Designing an antibody against NAD(P)H-dependent oxidoreductase subunit E

Our target was subunit E of an NAD(P)H-dependent oxidoreductase from Gammaproteobacteria. The site was a largely helical patch, with neighbouring loops, where charged side chains lay beside exposed hydrophobic ones.

Target sequence: MTRDEARNAEHEAAGVALARLRDGAGLRELTCAVQQALGYIPPHVVPLLAATAKVERPEVFELIATNPAFSFTPAGRHRIAICLGRNCTARGAGALAGAARRALSLDFFQTTPDRLMRLEPFYCFGKCAQGPNVRIDSSIHGSMTESRLLNLLDDLRKTA

Starting antibody Fv: VH: EVKLVESGGGLVQPGGSRKLSCAASGFTFSKNAMAWVRQAPGKGPEWVAFIAGKQNVKYYADTVTGRFTISRENAKNTLYLEMSSLRSEDTAMYYCARLLFLKRKTVLYDYWGQGTSVTVSS VL: DVVMTQTPLSLPVSLGDQASISCRSSQSLLLTDGNSGLHWYLQKPGQSPKLLIYKVSNRASGVPDRFSGSGSGTDFTLKISRVEAEDLGVYFCSQGYDVPPTFGGGTKLEIK

Predicted complex (target, then binder):
């Protein structure tokens, strides 16, 4: 499925969820329906929410940005962060990031379809273990190799 | 007396990394959405990234997605931009800016810092 | 995305002249209250942009009344009735109809 096809599917699913609500449903209720249907509020759905609720787009954006019940991005159960700082890059973090992208079939800031893992960059800035560093949730793993990373990712899949 | 002070810029080689900071004062930082906006020489400002105050919700321009990370430490009144895989096209003055949602009808940047320069050159 | 187009790119003037700067958006910025989500910024040489006019015609604090804005929907104009030396710089329009706000390419107001 292409990115455009996925966005169209999300927009259609949001429309279906909104159509099931009574006429006169308020912005919060409409946004909640989208959140429940999709697991997040895609930014490209904001115009649909605004039109349906008969409010301005900035109002919808502000509600989602300030209300902890809503999110503009799928979170993923686990966050996998590859350090791309200068020291880690000099020690091969680029190859490590490439391996992670292939293993997860993701670019940075994407989440696996099952929402198990999200891939991100980070920067240790010399305060972490000897590079290359990878952060899994709150734990930093130094001296990371491609094989060790793949094993850690497999362990996360098995405990899902 | 809102103040926004950026730091951390400089010269960097292509493919390099840099972390920018923005020290905020004069307002309740945790209640305000913040952004990084950049301006290449001779060009108009270009939004780079946005972060919400209460929910820590993040949103990125397509041109930087996958390479940049916006973050904040509300206890320190500090906004950050972590940049990686830098390219010559990222050469710009980087501004920390506060979003203002005027009566929920329209949005603008009501305060800007003085900026910090990032030059990506071999 | 909402594209903002400014004309002219450069506007040479003599001090005391009237100046007029145009801004056009790729889609309507009309809000439900009848106003439009269009703002103007001035970037003086060596400085960051500063808010000049918000919601088409409202001057920000400290902005002299020789600055005026008009327009609606997709077409907007900034006028300066009598240009002074402190008005020189680059003017940017910005849309606040959608998030994030986007900017025009700028109009440089400079001395002939």
């Amino acid at each position: 499925m292409t990115r455009d096809e996925a966005r169209n599917a999300e927009h259609e699913a949001a429309g279906v969820a909104l159509a099931r609500l009574r006429d006169g449903a308020g912005l919060r209720e409409l946004t909640c329906a989208v959140q429940q249907a999709l697991g997040y509020i895609p930014p490209h759905v904001v115009p649909l929410l605004a039109a349906t609720a008969k409010v301005e787009r900035p109002e919808v954006f502000e509600l989602i940005a300030t209300n902890p019940a809503f999110s503009f991005t799928p979170a993923g159960r686990h966050r996998i962060a590859i350090c791309l700082g200068r020291n880690c890059t000099a020690r091969g973090a680029g190859a490590l990031a490439g391996a992670a992208r292939r293993a997860l079939s993701l670019d940075f800031f994407q989440t696996t379809p099952d929402r198990l893992m999200r891939l991100e960059p980070f920067y240790c800035f010399g305060k972490c273990a000897q590079g290359p560093n990878v952060r899994i949730d709150s734990s930093i793993h130094g001296s990371m190799t491609e094989s060790r990373l793949l094993n850690l990712l497999d362990d996360l899949r098995k405990t899902a | 007396e809102v103040k926004l002070v950026e730091s951390g810029g400089g010269l960097v080689q292509p493919g390099g990394s840099r972390k920018l900071s923005c020290a905020a004062s004069g307002f309740t930082f945790s209640k305000n959405a913040m952004a990084w906006v950049r301006q290449a020489p001779g060009k108009g400002p270009e939004w780079v990234a946005f972060i919400a105050g209460k929910q820590n919700v993040k949103y990125y321009a397509d041109t930087v997605t996958g390479r940049f990370t916006i973050s904040r430490e509300n206890a320190k009144n500090t906004l950050y931009l972590e940049m990686s895989s830098l390219r010559s096209e990222d050469t710009a003055m980087y501004y920390c800016a506060r979003l203002l949602f005027l009566k929920r009808k329209t949005v603008l940047y009501d305060y800007w810092g003085q900026g910090t320069s990032v030059t990506v050159s071999s | 995305d909402v594209v903002m187009t400014q004309t002219p790119l450069s506007l040479p003037v003599s001090l005391g002249d009237q100046a007029s700067i145009s801004c056009r958006s790729s889609q309507s910025l009309l809000l439900t209250d009848g106003n439009s989500g269009l703002h103007w910024y001035l970037q003086k040489p060596g400085q960051s942009p500063k808010l000049l006019i918000y919601k088409v015609s409202n001057r920000a604090s400290g902005v002299p009344d020789r600055f005026s804005g008009s327009g609606s929907g997709t077409d907007f104009t900034l006028k300066i009735s009598r240009v002074e030396a402190e008005d020189l710089g680059v003017y940017f329009c910005s849309q606040g109809y959608d998030v994030p706000p986007t900017f025009g390419g700028g109009t440089k107001l400079e001395i002939k």

Every structure and binding effect here was predicted by computer, and none was measured. Residues are numbered sequentially along each chain.

At the start, heavy-chain F50 and F101 and light-chain V99 covered the target's P58 and F61. Around this hydrophobic centre, heavy-chain R104 and light-chain D98 formed salt bridges with target E62 and R57, respectively. Each variant was made from the best design so far, the parent sequence, and compared with it.

1. We began with heavy-chain K54N/Q55Y in CDR-H2, which left predicted binding about the same. N54 grazed target A65 and T66, whereas lysine had had no steady partner, and position 55 exchanged target N67 and P68 for F109. The parent sequence was retained.

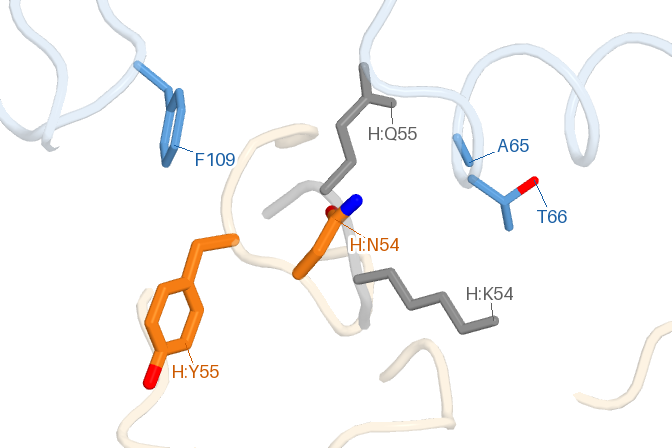
Heavy-chain K54N/Q55Y near target A65, T66 and F109, with the old binder laid onto the new pose, old side chains gray, new ones orange and target residues blue. Dashes in these pictures mark polar contacts in a single prediction; some don't hold up in repeat predictions, and the text doesn't count them.

2. Heavy-chain V107T with light-chain Y97L gave a better predicted binder. In CDR-H3, threonine settled against target P58, which valine had only brushed, while the CDR-L3 leucine preserved tyrosine's contact with target R57. Closer packing on the proline may have helped, although neither substitution was tested alone. Both were carried forward.

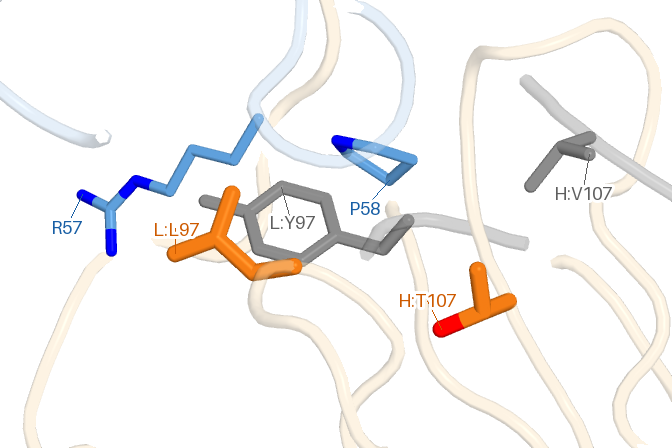
Light-chain Y97L and heavy-chain V107T beside target R57 and P58.

3. Heavy-chain Q55Y with light-chain T32I made no appreciable difference to the modelled interaction. Position 55, which now lay against target F109, added T66 and P68. In CDR-L1, isoleucine gave up one hydrogen bond to target E56, kept the backbone one, and reached K54 and V55. The wider contacts brought no evident benefit, and the parent sequence stood.

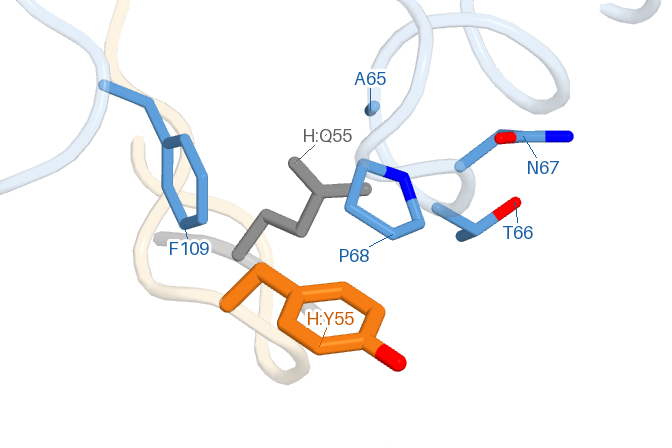
Heavy-chain Q55Y among target A65, T66, N67, P68 and F109.

4. Heavy-chain T106G with light-chain L97I was predicted to diminish binding greatly. In the parent sequence, T106 had skimmed target P58 and L97 had rested on R57. The variant could not be placed reliably, so added loop flexibility from glycine or an awkward fit of branched isoleucine remained conjecture. It was dropped.

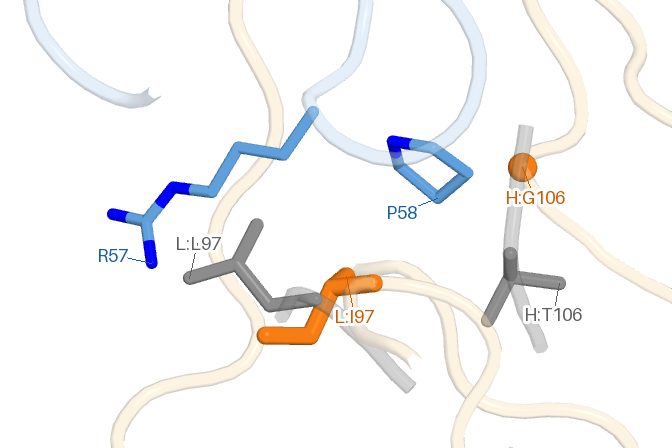
Light-chain L97I and heavy-chain T106G with target R57 and P58.

5. With heavy-chain T106Q and light-chain V99G, the modelled interaction got much weaker, and neither was kept. No dependable structure emerged. Glycine removed a side chain that had covered target P58 and F61, a plausible cost, but the longer glutamine near P58 could also have contributed.

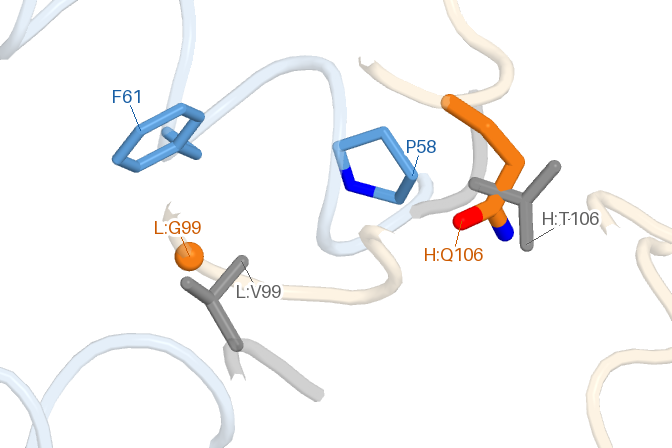
Light-chain V99G and heavy-chain T106Q with target P58 and F61.

6. Heavy-chain F101P/T107I was a far poorer predicted binder and was set aside. F101 had spanned target P58, F61 and E62, and T107 had leaned on P58. The new contacts were uncertain, but proline both removed an aromatic ring and constrained the backbone, which may have disturbed CDR-H3.

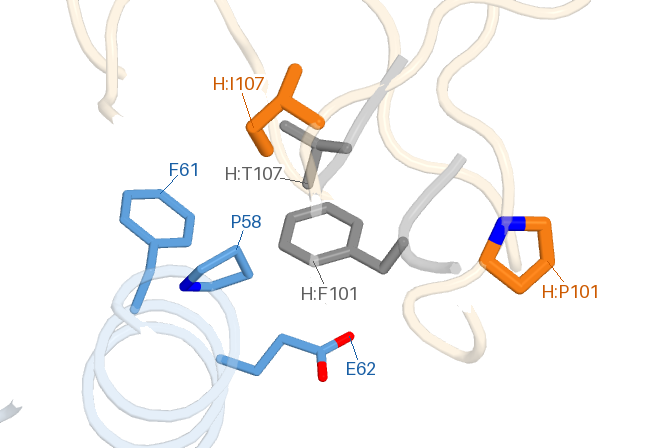
Heavy-chain F101P/T107I, laid onto the earlier design's pose, with target P58, F61 and E62.

7. Next came heavy-chain Y59F with light-chain G96D/L97I, and predicted binding fell sharply. Y59 had contacted target P43, G96 had just reached P58, and L97 had met R57. Aspartate may have crowded a charge against the hydrophobic centre, but without a trustworthy structure the cause stayed open. The parent sequence remained.

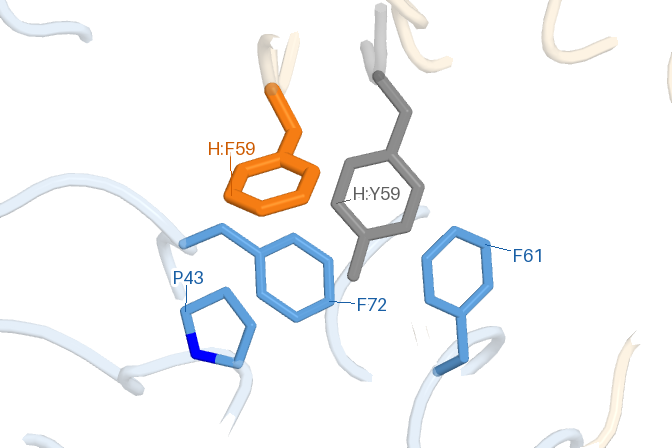
Heavy-chain Y59F near target P43, F61 and F72.

8. Heavy-chain R104G/T106V with the light-chain reversion L97Y weakened the modelled interaction severely and was discarded. Arginine had lain along target E59 and paired with E62, while the other two positions had faced P58 and R57. Losing the salt bridge was one possible explanation, though the variant's placement was unresolved.

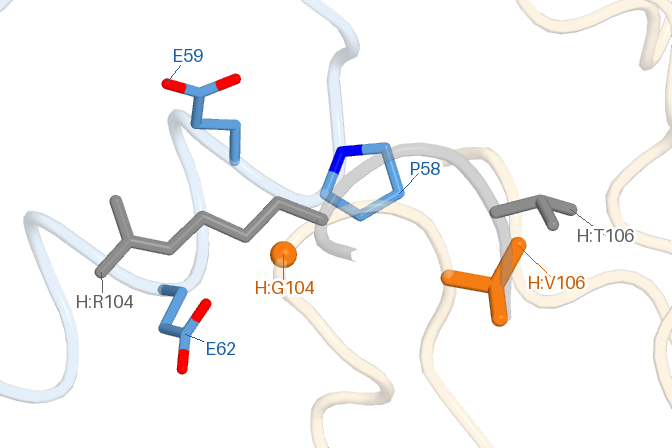
Heavy-chain R104G/T106V with target P58, E59 and E62.

9. Heavy-chain A33F/Q55Y with light-chain T32I was predicted to boost binding. In CDR-H1, alanine had made no steady contact, whereas phenylalanine lay across target E62, A65 and T66. Y55 met target T66 and P68 in place of F109, I32 behaved as before, and heavy-chain R104 gained a backbone hydrogen bond with target E59. Variant 3 had lacked only A33F, so the ring apparently made the difference in this combination, probably by filling space beside the helix. All three entered the parent sequence.

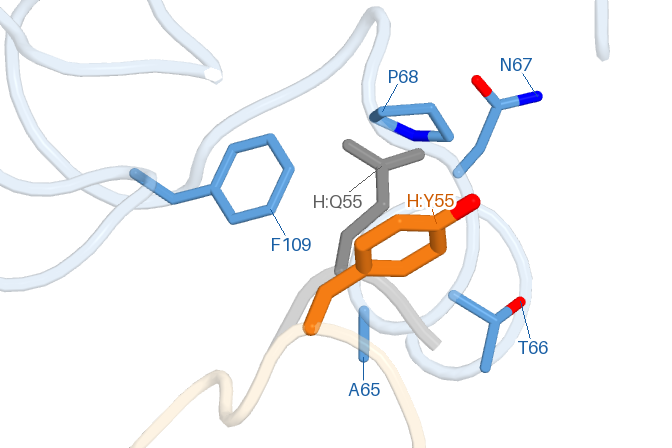
Heavy-chain Q55Y with target A65, T66, N67, P68 and F109.

10. Heavy-chain F101I with light-chain I32S/D98Y produced a much poorer predicted binder, which was not pursued. It removed the ring over target P58 and E62, the hydrophobic side chain beside K54, V55 and E56, and the charge paired with R57. Any of these might have mattered, and no reliable structure distinguished them.

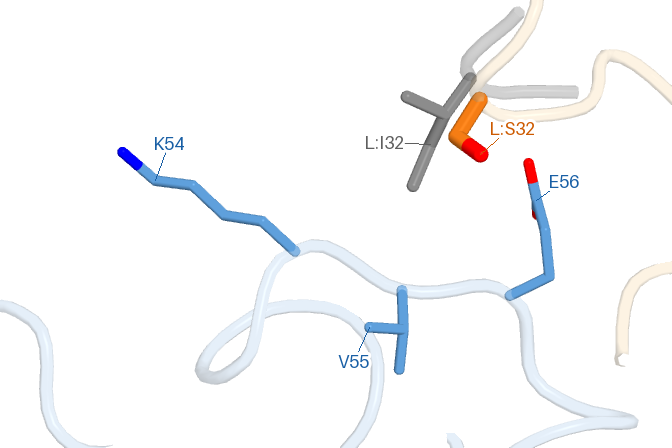
Light-chain I32S, laid onto the earlier design's pose, with target K54, V55 and E56.

11. Under heavy-chain F101L/R104G, the modelled interaction became far weaker. Leucine still met target E62 but lost P58. Glycine preserved the backbone hydrogen bond to target E59 but no longer packed against it. This suggested that CDR-H3 needed its large side chains as well as its backbone, and the parent sequence kept both residues.

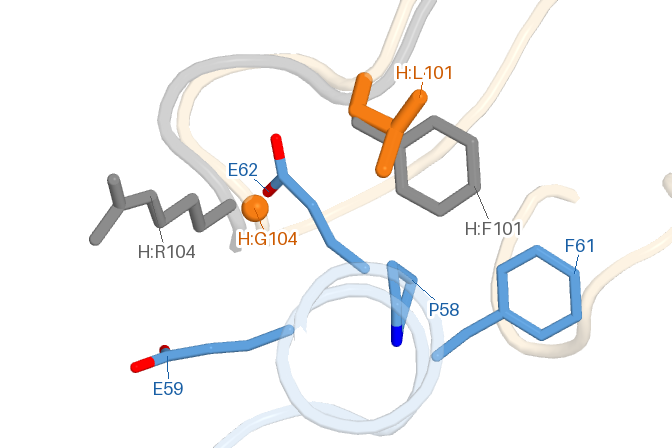
Heavy-chain F101L/R104G beside target P58, E59, F61 and E62.

12. Heavy-chain A52L/Y59L in CDR-H2 strengthened the modelled interaction. Alanine had scarcely reached target A65, but L52 nestled against both F61 and A65. Position 59 kept target F61 and exchanged P43 for F72. Together, the leucines probably enclosed the target's F61 ring more snugly, and this became the parent sequence.

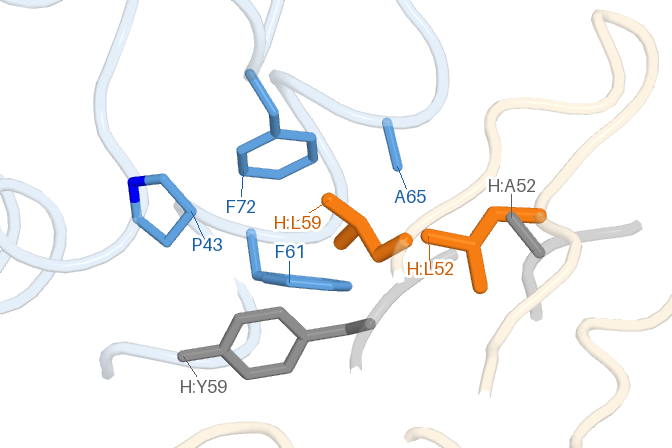
Heavy-chain A52L/Y59L with target P43, F61, A65 and F72.

13. Heavy-chain F101L/K105S was predicted to diminish binding and was not adopted. Leucine held target P58 and E62 but lost F61. Lysine had packed against target E56, whereas serine only grazed E56 and P58. Reduced hydrophobic coverage and the loss of positive charge near a glutamate were both plausible costs.

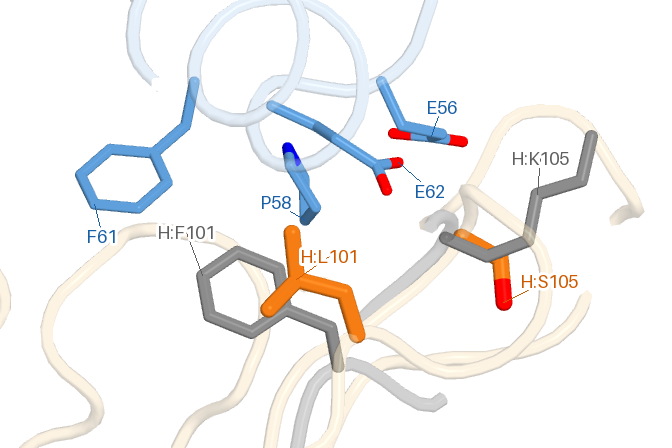
Heavy-chain F101L/K105S near target E56, P58, F61 and E62.

14. Heavy-chain R104G/K105S made a far poorer predicted binder and was rejected. Position 104 lost its salt bridge to target E62, along with its packing and backbone hydrogen bond at E59, and serine again fell short of packing on E56. Since variant 13 had shared K105S and suffered less, the missing arginine seemed the likelier source of the larger loss.

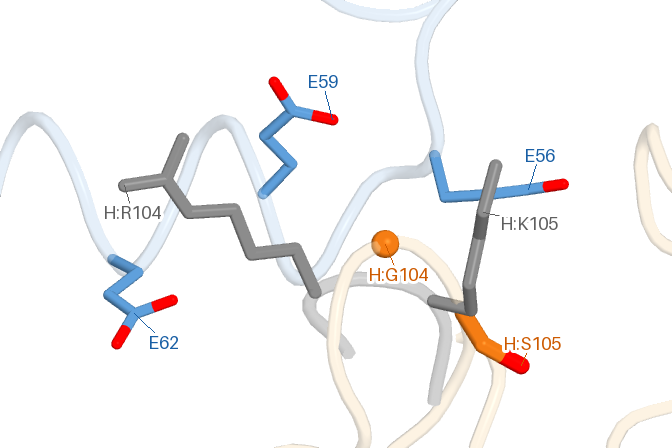
Heavy-chain R104G/K105S with target E56, E59 and E62.

15. With heavy-chain L52I/T106A, the modelled interaction got weaker, so the parent sequence stayed. Isoleucine still contacted target F61 and A65, and alanine, like threonine, brushed P58. These contacts did not explain the decline, although heavy-chain F33 lost touch with target T66, perhaps reflecting a shift in packing.

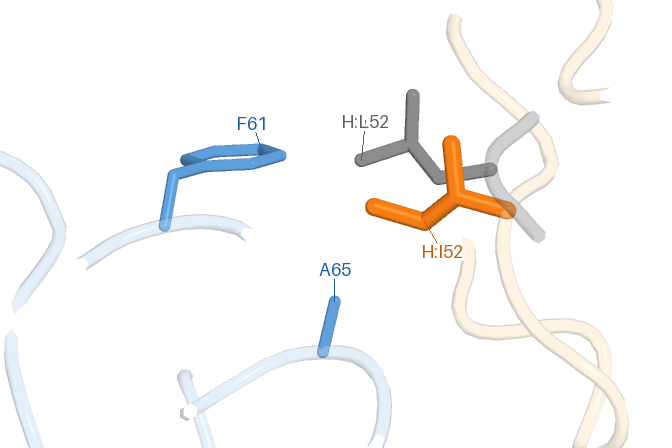
Heavy-chain L52I beside target F61 and A65.

The best design was therefore variant 12, carrying heavy-chain A33F/A52L/Q55Y/Y59L/V107T and light-chain T32I/Y97L. It was a far better predicted binder than the start, with moderate confidence in its modelled interface.

Final sequence: VH: EVKLVESGGGLVQPGGSRKLSCAASGFTFSKNFMAWVRQAPGKGPEWVAFILGKYNVKLYADTVTGRFTISRENAKNTLYLEMSSLRSEDTAMYYCARLLFLKRKTTLYDYWGQGTSVTVSS VL: DVVMTQTPLSLPVSLGDQASISCRSSQSLLLIDGNSGLHWYLQKPGQSPKLLIYKVSNRASGVPDRFSGSGSGTDFTLKISRVEAEDLGVYFCSQGLDVPPTFGGGTKLEIK

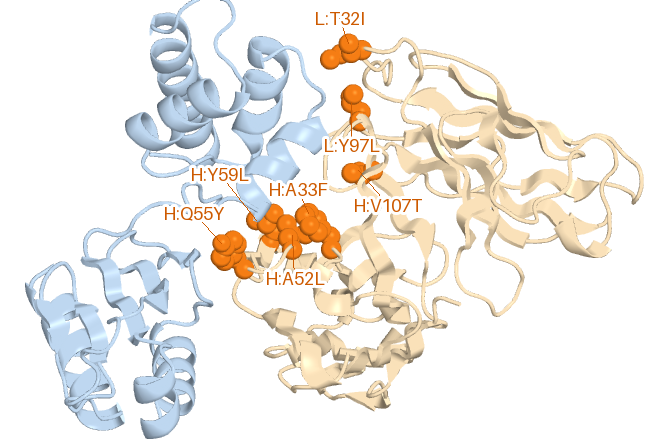
The whole final complex, with the target pale blue, the binder pale orange and side chains that differ from the start as orange spheres.

So what did this target want? The predictions favored hydrophobic cover over its P58, F61 and A65: aromatic rings at heavy-chain 33, 50 and 101, leucines at heavy-chain 52 and 59, and valine at light-chain 99, with heavy-chain T107 alongside.

Around that centre, they favored complementary charges, with heavy-chain R104 at target E62, heavy-chain K105 near E56, and light-chain D98, flanked by leucine, at R57. The final model also paired heavy-chain K58 with target D107 and heavy-chain D62 with target R3, though no variant tested those bridges.

The predictions argued against replacing heavy-chain F101, R104 or T106, or putting glycine into either CDR3 loop. Every such variant fared worse, although each carried several substitutions. Extra contacts at the rim, at heavy-chain 55 and light-chain 32, were not enough by themselves; the predicted gains accompanied closer packing along the target's helix.